The target was transcription antitermination protein NusB from Planctomycetota.

Target sequence: MYRRSKAREVALQLLYRVDLNPSLSKAQVAEFITARINDQISRDFALLLYQQTMQNLSQIDAMLVQSAENWRLPRMAAVDRNLLRLGTFELSHQKETPSEVVLNESIELAKRFGTADSPSFVNGILDKICSTERPKPENA

Starting minibinder: PPLTVAEKQALFRRLLQEFKDAIEQIKNSGATEENRQAAADITDKIFGIMTHSDDDDFIDLIAEFKKQKARLDEVLLAQ

Predicted complex (target, then binder):
């Protein structure tokens, strides 16, 4: 399996960009991805992440409000909000990706694009989402 | 004298924060569709810069970042 950190980065960039201006065609999304990612497998993954997060946005935001007690989602920093959306999509809809990979990748993006508080904030909320979406049997 | 790694990182974080603050000001000020599109085009360029994390071109990347940020400030001022 290829490492997909760049696909997650580009998906975050697209989600942030759409918050600013929702008017973004499929052709513009494809151009954005093609300009930033060279291999087709990573391009396909970036497109999947962006499209599926957007298609499920209402459900994802509801999960965030429930798990984080965060009814102030629109007042949250845009990077943090969209990292949480992306991570929640992966934890809930991409079960084949190990949860530790999703959390670690989200923390690295938070370090790069967020504030000093973003990594701990994003990790805390995604860890709660993970507990709900990927419960471990009580057998230890 | 050339900037240290720490000075480069601090400069980049500061510039990124200034960019994010300007974007929020544009969003909160009731920007026209034309100004939101201009801000979106500038954002696309900033993210292109950030995707290239190889610091062999660090000084040139910072200069281009500042150029795009100045364009964003002009959009904000024009509102």
């Amino acid at each position: 399996m290829y490492r997909r950190s760049k696909a997650r980065e580009v998906a975050l960039q697209l989600l942030y960009r759409v918050d600013l201006n929702p008017s973004l065609s499929k052709a513009q999304v494809a151009e954005f991805i093609t300009a930033r990612i060279n291999d087709q497998i990573s391009r396909d993954f970036a497109l999947l992440l962006y499209q599926q997060t957007m298609q499920n946005l209402s459900q994802i935001d509801a999960m965030l409000v429930q798990s984080a007690e965060n009814w102030r989602l629109p007042r949250m920093a845009a990077v943090d909000r969209n990292l949480l959306r992306l991570g929640t999509f992966e934890l809930s809809h991409q079960k084949e990706t190990p949860s530790e990979v999703v959390l670690n990748e989200s923390i690295e993006l938070a370090k790069r694009f967020g504030t000093a508080d973003s990594p701990s904030f994003v990790n805390g909320i995604l860890d709660k989402i993970c507990s709900t979406e990927r419960p471990k049997p009580e057998n230890a | 004298p050339p900037l240290t790694v720490a000075e480069k990182q601090a400069l980049f974080r500061r510039l990124l924060q200034e960019f994010k603050d300007a974007i929020e000001q544009i969003k909160n000020s009731g920007a026209t569709e034309e100004n939101r599109q201009a801000a979106a085009d500038i954002t696309d360029k900033i993210f292109g810069i950030m995707t290239h994390s190889d610091d062999d071109d660090f000084i040139d990347l910072i200069a281009e970042f500042k150029k795009q940020k100045a364009r964003l400030d002009e959009v904000l001022l024009a509102q």

Every structure and binding effect here was computed, not measured.

## Variant 1: M50R

Taken on its own, M50R was predicted to strongly disfavor binding, so the starting design remained the reference, our best so far. On binder helix 2, M50 had rested against target F113 and hydrogen-bonded through its backbone to target R112. Arginine kept the packing but lost the bond, perhaps because its positive charge sat poorly beside another arginine.

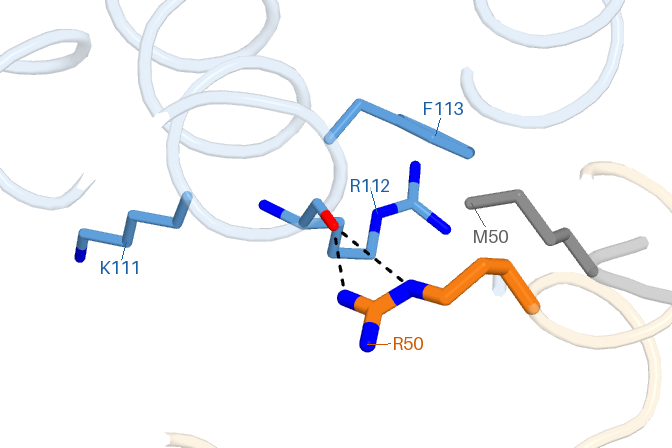
M50R near target K111, R112 and F113, with the old side chain in gray, the new one in orange and target residues in blue. These views use one predicted model apiece and draw its polar contacts as dashes; the text goes by what most predictions agree on, which may be fewer bonds.

## Variant 2: L16M+E33L

If I had to sum up the prediction for L16M+E33L, it'd be much worse. On binder helix 1, L16 had leaned on target F113, while E33 on helix 2 only grazed target N21. The variant could not be placed reliably on the target, so I couldn't tell whether the more flexible methionine or the loss of a surface charge mattered more.

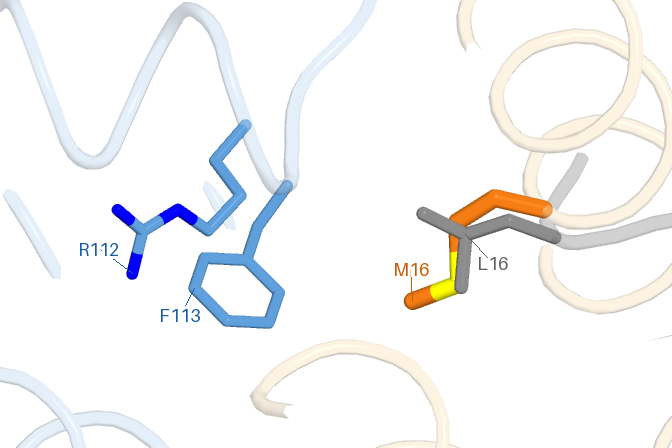
L16M beside target R112 and F113.

## Variant 3: L16T+E24Q

Compared with the reference, L16T+E24Q was predicted to reduce affinity sharply. Both mutations lay on helix 1, where L16 had met target F113 and E24 had just brushed target A78. No dependable complex emerged. Two setbacks involving position 16 suggested that leucine suited this arrangement, though each included a second mutation.

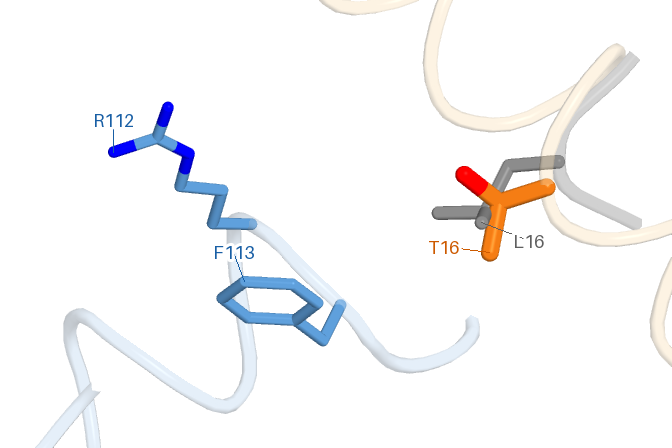
L16T, overlaid on the earlier design's pose, near target R112 and F113.

## Variant 4: K20L

On its own, K20L appeared to favor binding strongly in the models, and it became the reference. The helix 1 lysine had hydrogen-bonded to the backbone of target F113, whereas leucine settled against target Y16. Binder Q17 gained bonds to the backbone of target F113 and G114 and contact with target T115, while binder A39 lost touch with target L20. The likely benefit was new hydrophobic packing, with a neighbor taking over the polar role.

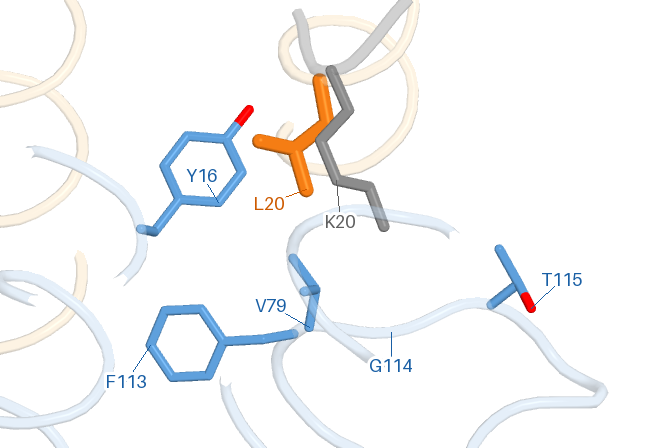
K20L among target Y16, V79, F113, G114 and T115.

## Variant 5: E33Q+A40M

In a word, the prediction for E33Q+A40M was worse, and by a wide margin. On helix 2, E33 had skimmed target N21 and S23, and A40 had nestled against target R17 and L20. The variant had no trustworthy bound structure. I suspected that methionine was too bulky for alanine's space, but it was never tested alone.

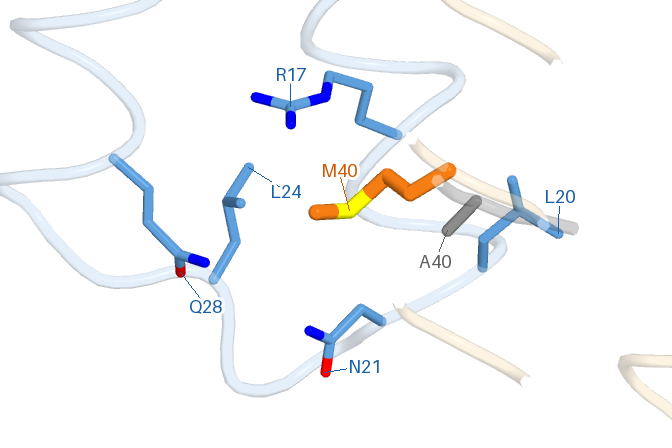
A40M with target R17, L20, N21, L24 and Q28.

## Variant 6: F47N

Against the reference, F47N was predicted to weaken affinity greatly. This helix 2 phenylalanine had lain against target Q13, Y16 and F113, with its backbone also bonded to that glutamine. With asparagine, the binder's placement became uncertain. A small polar amide presumably could not replace a broad nonpolar ring next to two target aromatics.

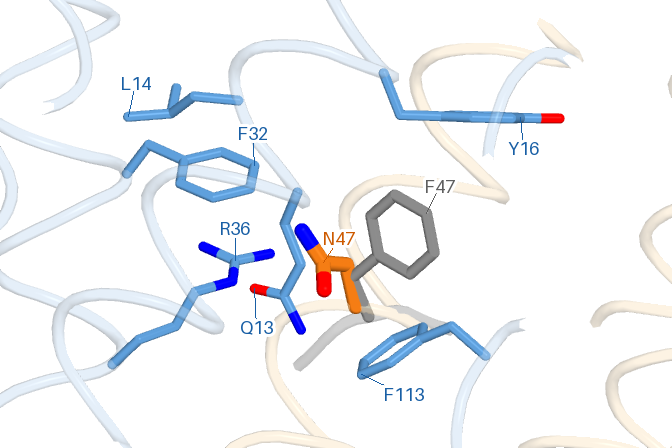
F47N, overlaid on the earlier design's pose, near target Q13, Y16, F32 and F113.

## Variant 7: Q37K+M50R

Taken as a pair, Q37K+M50R appeared to disfavor modelled binding heavily. On helix 2, Q37 had hydrogen-bonded to target N21, and M50 had engaged target R112 and F113. No credible complex remained to inspect. M50R had already fared badly alone, making it the likelier cause and leaving the effect of Q37K open.

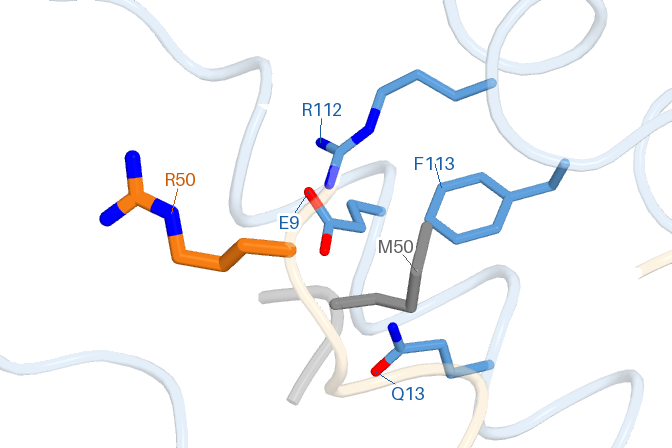
M50R with target E9, Q13, R112 and F113.

## Variant 8: I42A+K69R

My word for the predicted binding of I42A+K69R would be better, and both mutations joined K20L in the reference. Position 42 on helix 2 made no lasting target contact before or after. Neither had K69 on helix 3, but arginine there reached target Y16 and V79 and hydrogen-bonded to the backbone of target F113.

The binder also shifted. Its K66 now lay against target F113 and bonded to the backbone of target R112 and G114, while its L16 lost its packing and its Q17 lost its hydrogen bonds. Arginine's long reach and flat, bond-donating tip may have drawn helix 3 in, though the smaller residue at 42 could also have let the helices resettle.

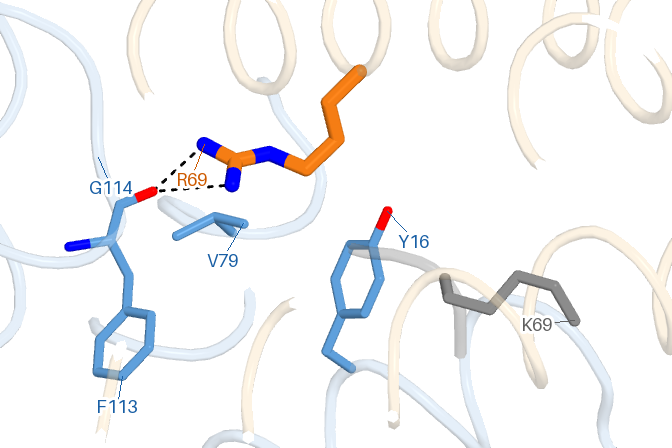
K69R, with the old binder overlaid on the new pose, near target Y16, V79, F113 and G114.

## Variant 9: R36K

Relative to the new reference, R36K was predicted to reduce affinity. The helix 2 arginine had hydrogen-bonded to the backbone of target L20 and rested on target N21, and lysine hardly reached either. The binder moved, gaining helix 1 contacts while losing some made by its D44 and K66. Positive charge alone apparently did not substitute for arginine's length and bonding geometry.

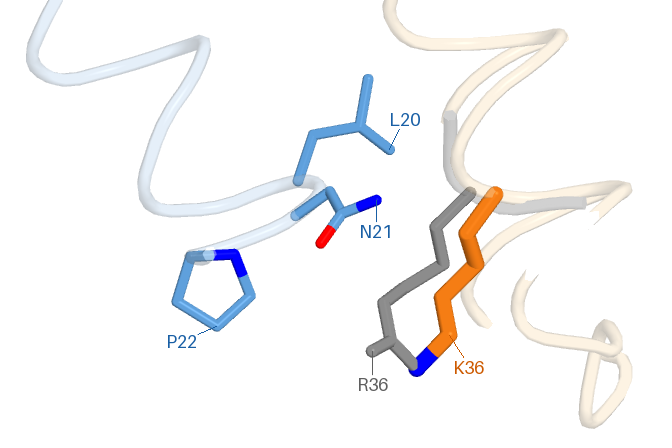
R36K beside target L20, N21 and P22.

## Variant 10: H52S+R69K

Taken together, H52S+R69K appeared to disfavor binding in the models. Position 52 on helix 2 had no persistent target contact with either side chain. Restoring lysine at 69 removed the contacts with target Y16, V79 and F113, and the binder shifted toward helix 1 packing at the expense of its K66. That supported a role for arginine at 69, without excluding an effect of H52S.

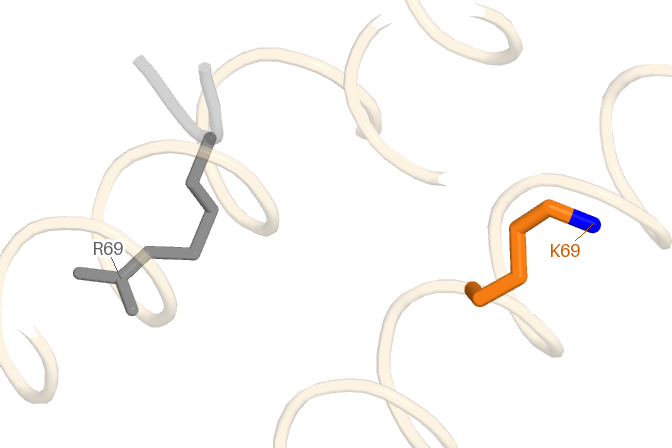
R69K, with the old binder overlaid on the new pose and no target residue near enough to draw.

## Variant 11: D44T+F47Y

Summed up briefly, the prediction for D44T+F47Y was far worse. On helix 2, D44 had formed a salt bridge with target R17 and touched target F32, while F47 sat against target Q13, Y16 and F113. The variant found no reliable docking position. Removing the charge or adding a hydroxyl to the ring could each have been responsible.

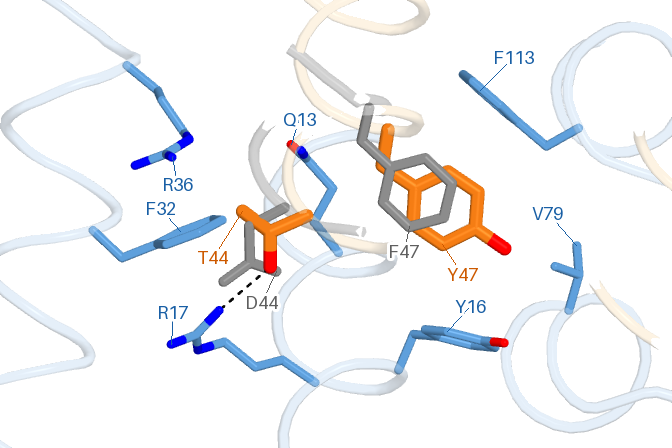
D44T+F47Y among target Q13, Y16, R17, F32 and F113.

## Variant 12: D73V+L77Y

D73V+L77Y, compared with the reference, was expected to lower affinity substantially. On helix 3, D73 had hydrogen-bonded to the backbone of target A78, but valine, whose side chain cannot do so, merely brushed that region. Binder L77 had contacted target P74 and R75, and tyrosine kept only the latter. Either loss might have loosened this end of the helix.

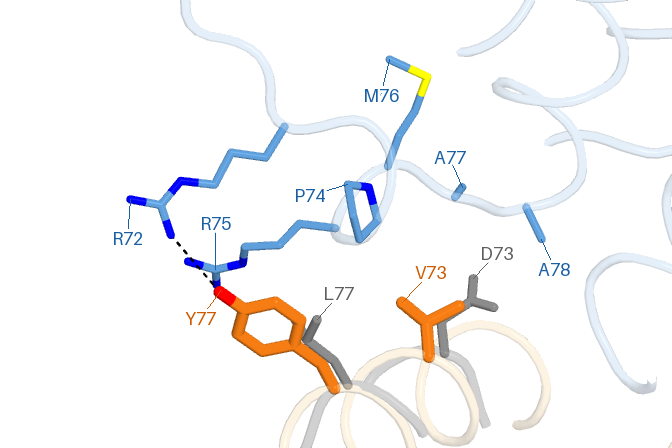
D73V+L77Y alongside target P74, R75, M76, A77 and A78.

## Variant 13: F47Y

Taken on its own, F47Y was predicted to disfavor binding severely. Even with binder D44 intact, the ring's packing against target Q13, Y16 and F113 gave way to an uncertain complex. Tyrosine adds only a hydroxyl, so I inferred that the site lacked either the room or a bonding partner for it.

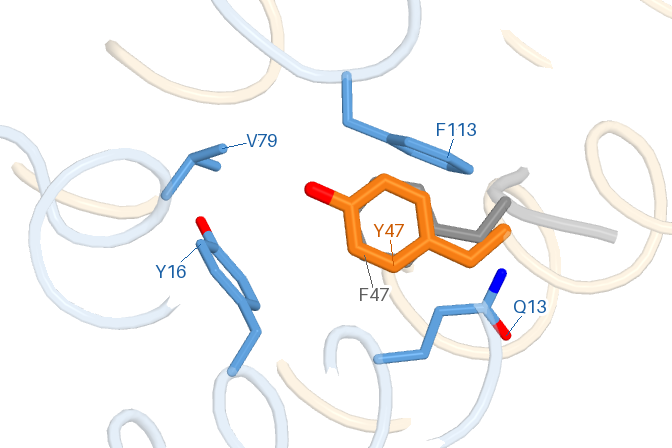
F47Y near target Q13, Y16, V79 and F113.

## Variant 14: R36Q+F47I

If I had to sum up R36Q+F47I, it'd be much worse for predicted binding. It replaced both the arginine bonded to target L20 and the ring lying against target Y16 and F113, and no convincing complex resulted. Isoleucine is nonpolar but branched, so shape may have mattered at 47, although R36Q could also have contributed.

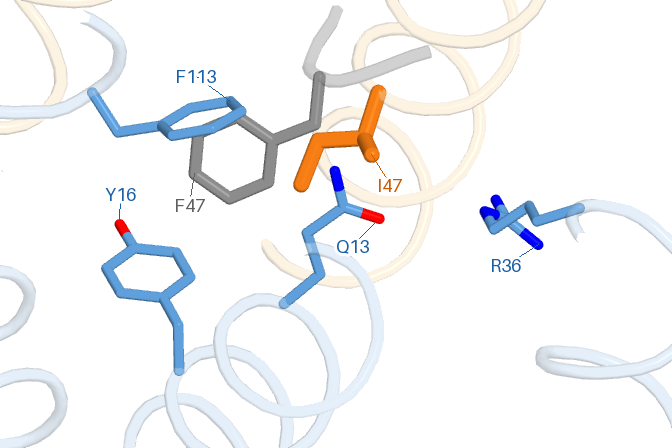
F47I with target Q13, Y16, R36 and F113.

## Variant 15: L72I

Compared with the reference, L72I was predicted to roughly preserve affinity, and it was not carried forward. Both side chains at this helix 3 position rested on target L20, which binder T43 now contacted too. This patch seemed to accept either shape of similarly sized hydrophobic residue.

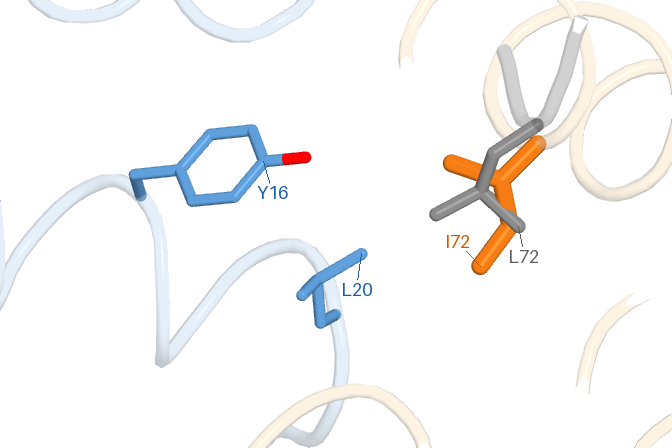
L72I beside target Y16 and L20.

## Variant 16: H52Y+D73L

As a pair, H52Y+D73L appeared strongly unfavorable to computed binding. Tyrosine at 52 gained only a glancing contact with target A35, while leucine at 73 lost the bond to the backbone of target A78. The binder shifted, adding helix 1 packing but giving up contacts from its R36, A40 and K66. A second setback involving D73 hinted that its polar bond mattered, though neither variant isolated it.

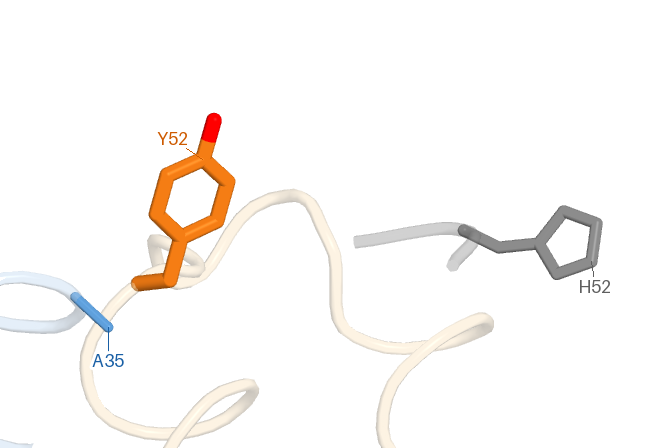
H52Y, with the old binder overlaid on the new pose, near target A35.

## Variant 17: Q37K+H52Q

In a word, the prediction for Q37K+H52Q was better, and both mutations entered the reference. Lysine at 37 traded a hydrogen bond with target N21 for packing against it. Glutamine at 52 bonded to the backbone of target A35, where histidine had made no stable contact, and binder D73 gained packing against target A77. The flexible amide's new bond was a plausible explanation, but I couldn't credit either mutation separately.

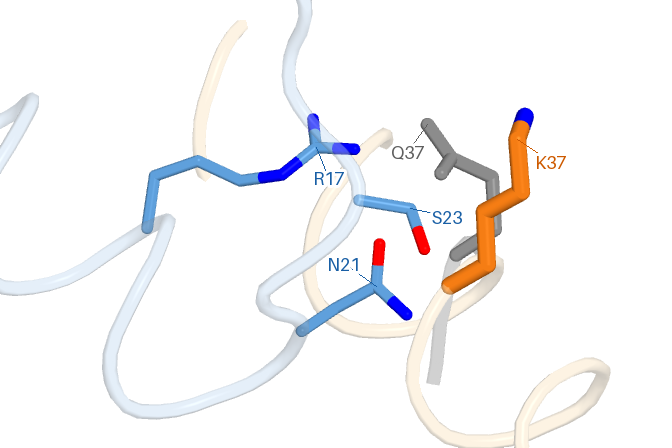
Q37K near target R17, N21 and S23.

## Variant 18: D41N

Set against that reference, D41N was predicted to leave affinity about the same, and it was not kept. The helix 2 aspartate had formed a salt bridge with target R17, which asparagine scarcely touched. Binder Q52 gained a bond to the backbone of target R36. That may have compensated, or binder D44 may already have satisfied the charge on target R17.

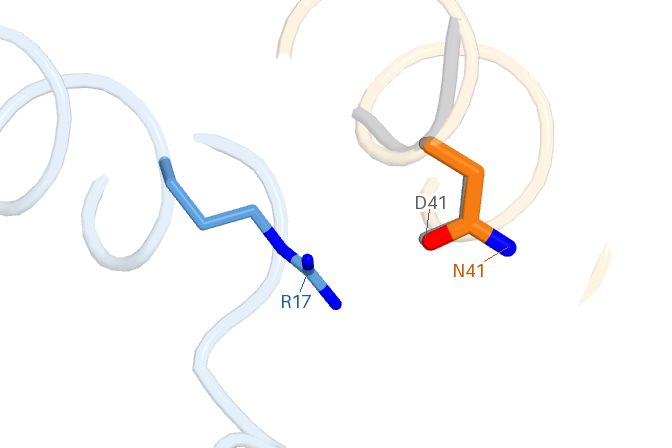
D41N beside target R17.

## What the predictions favored

The best design overall was variant 17, carrying K20L+Q37K+I42A+H52Q+K69R. It was predicted to bind far better than the start, with a confidently modelled interface.

Final sequence: PPLTVAEKQALFRRLLQEFLDAIEQIKNSGATEENRKAAADATDKIFGIMTQSDDDDFIDLIAEFKKQRARLDEVLLAQ

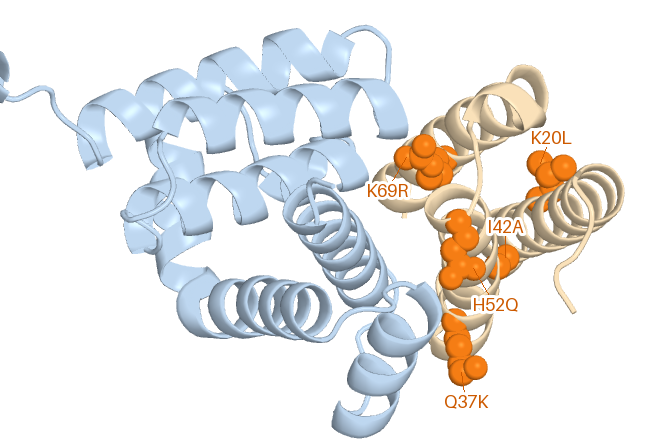
The whole final complex, with the target in pale blue, the binder in pale orange and side chains that differ from the start as orange spheres.

Binder helices 2 and 3 carried the interface. Most clearly, the predictions favored phenylalanine at 47 against target Q13, Y16 and F113, with methionine at 50 beside target F113. Around target L20, they favored arginine at 36, leucine or isoleucine at 72, and probably a small residue at 40. Leucine at binder position 20 helped greatly when introduced, although it was not among the final contacts.

Polar side chains around that hydrophobic center reached the target's backbone from binder Q52, K66, R69 and D73. Binder D44 and D55 paired with target R17 and R112, respectively, and binder T51 bonded to target E9 and Q13. Support for these came from paired mutations or contacts alone, while the charge at binder position 41 appeared dispensable.

The predictions argued against asparagine or tyrosine at 47, arginine at 50 and lysine at 36, and more tentatively against bulk at 40 or a hydrophobic residue at 73. Overall, they favored closely fitted nonpolar side chains over target Y16, L20 and F113, surrounded by polar ones able to hydrogen-bond to the target's exposed backbone.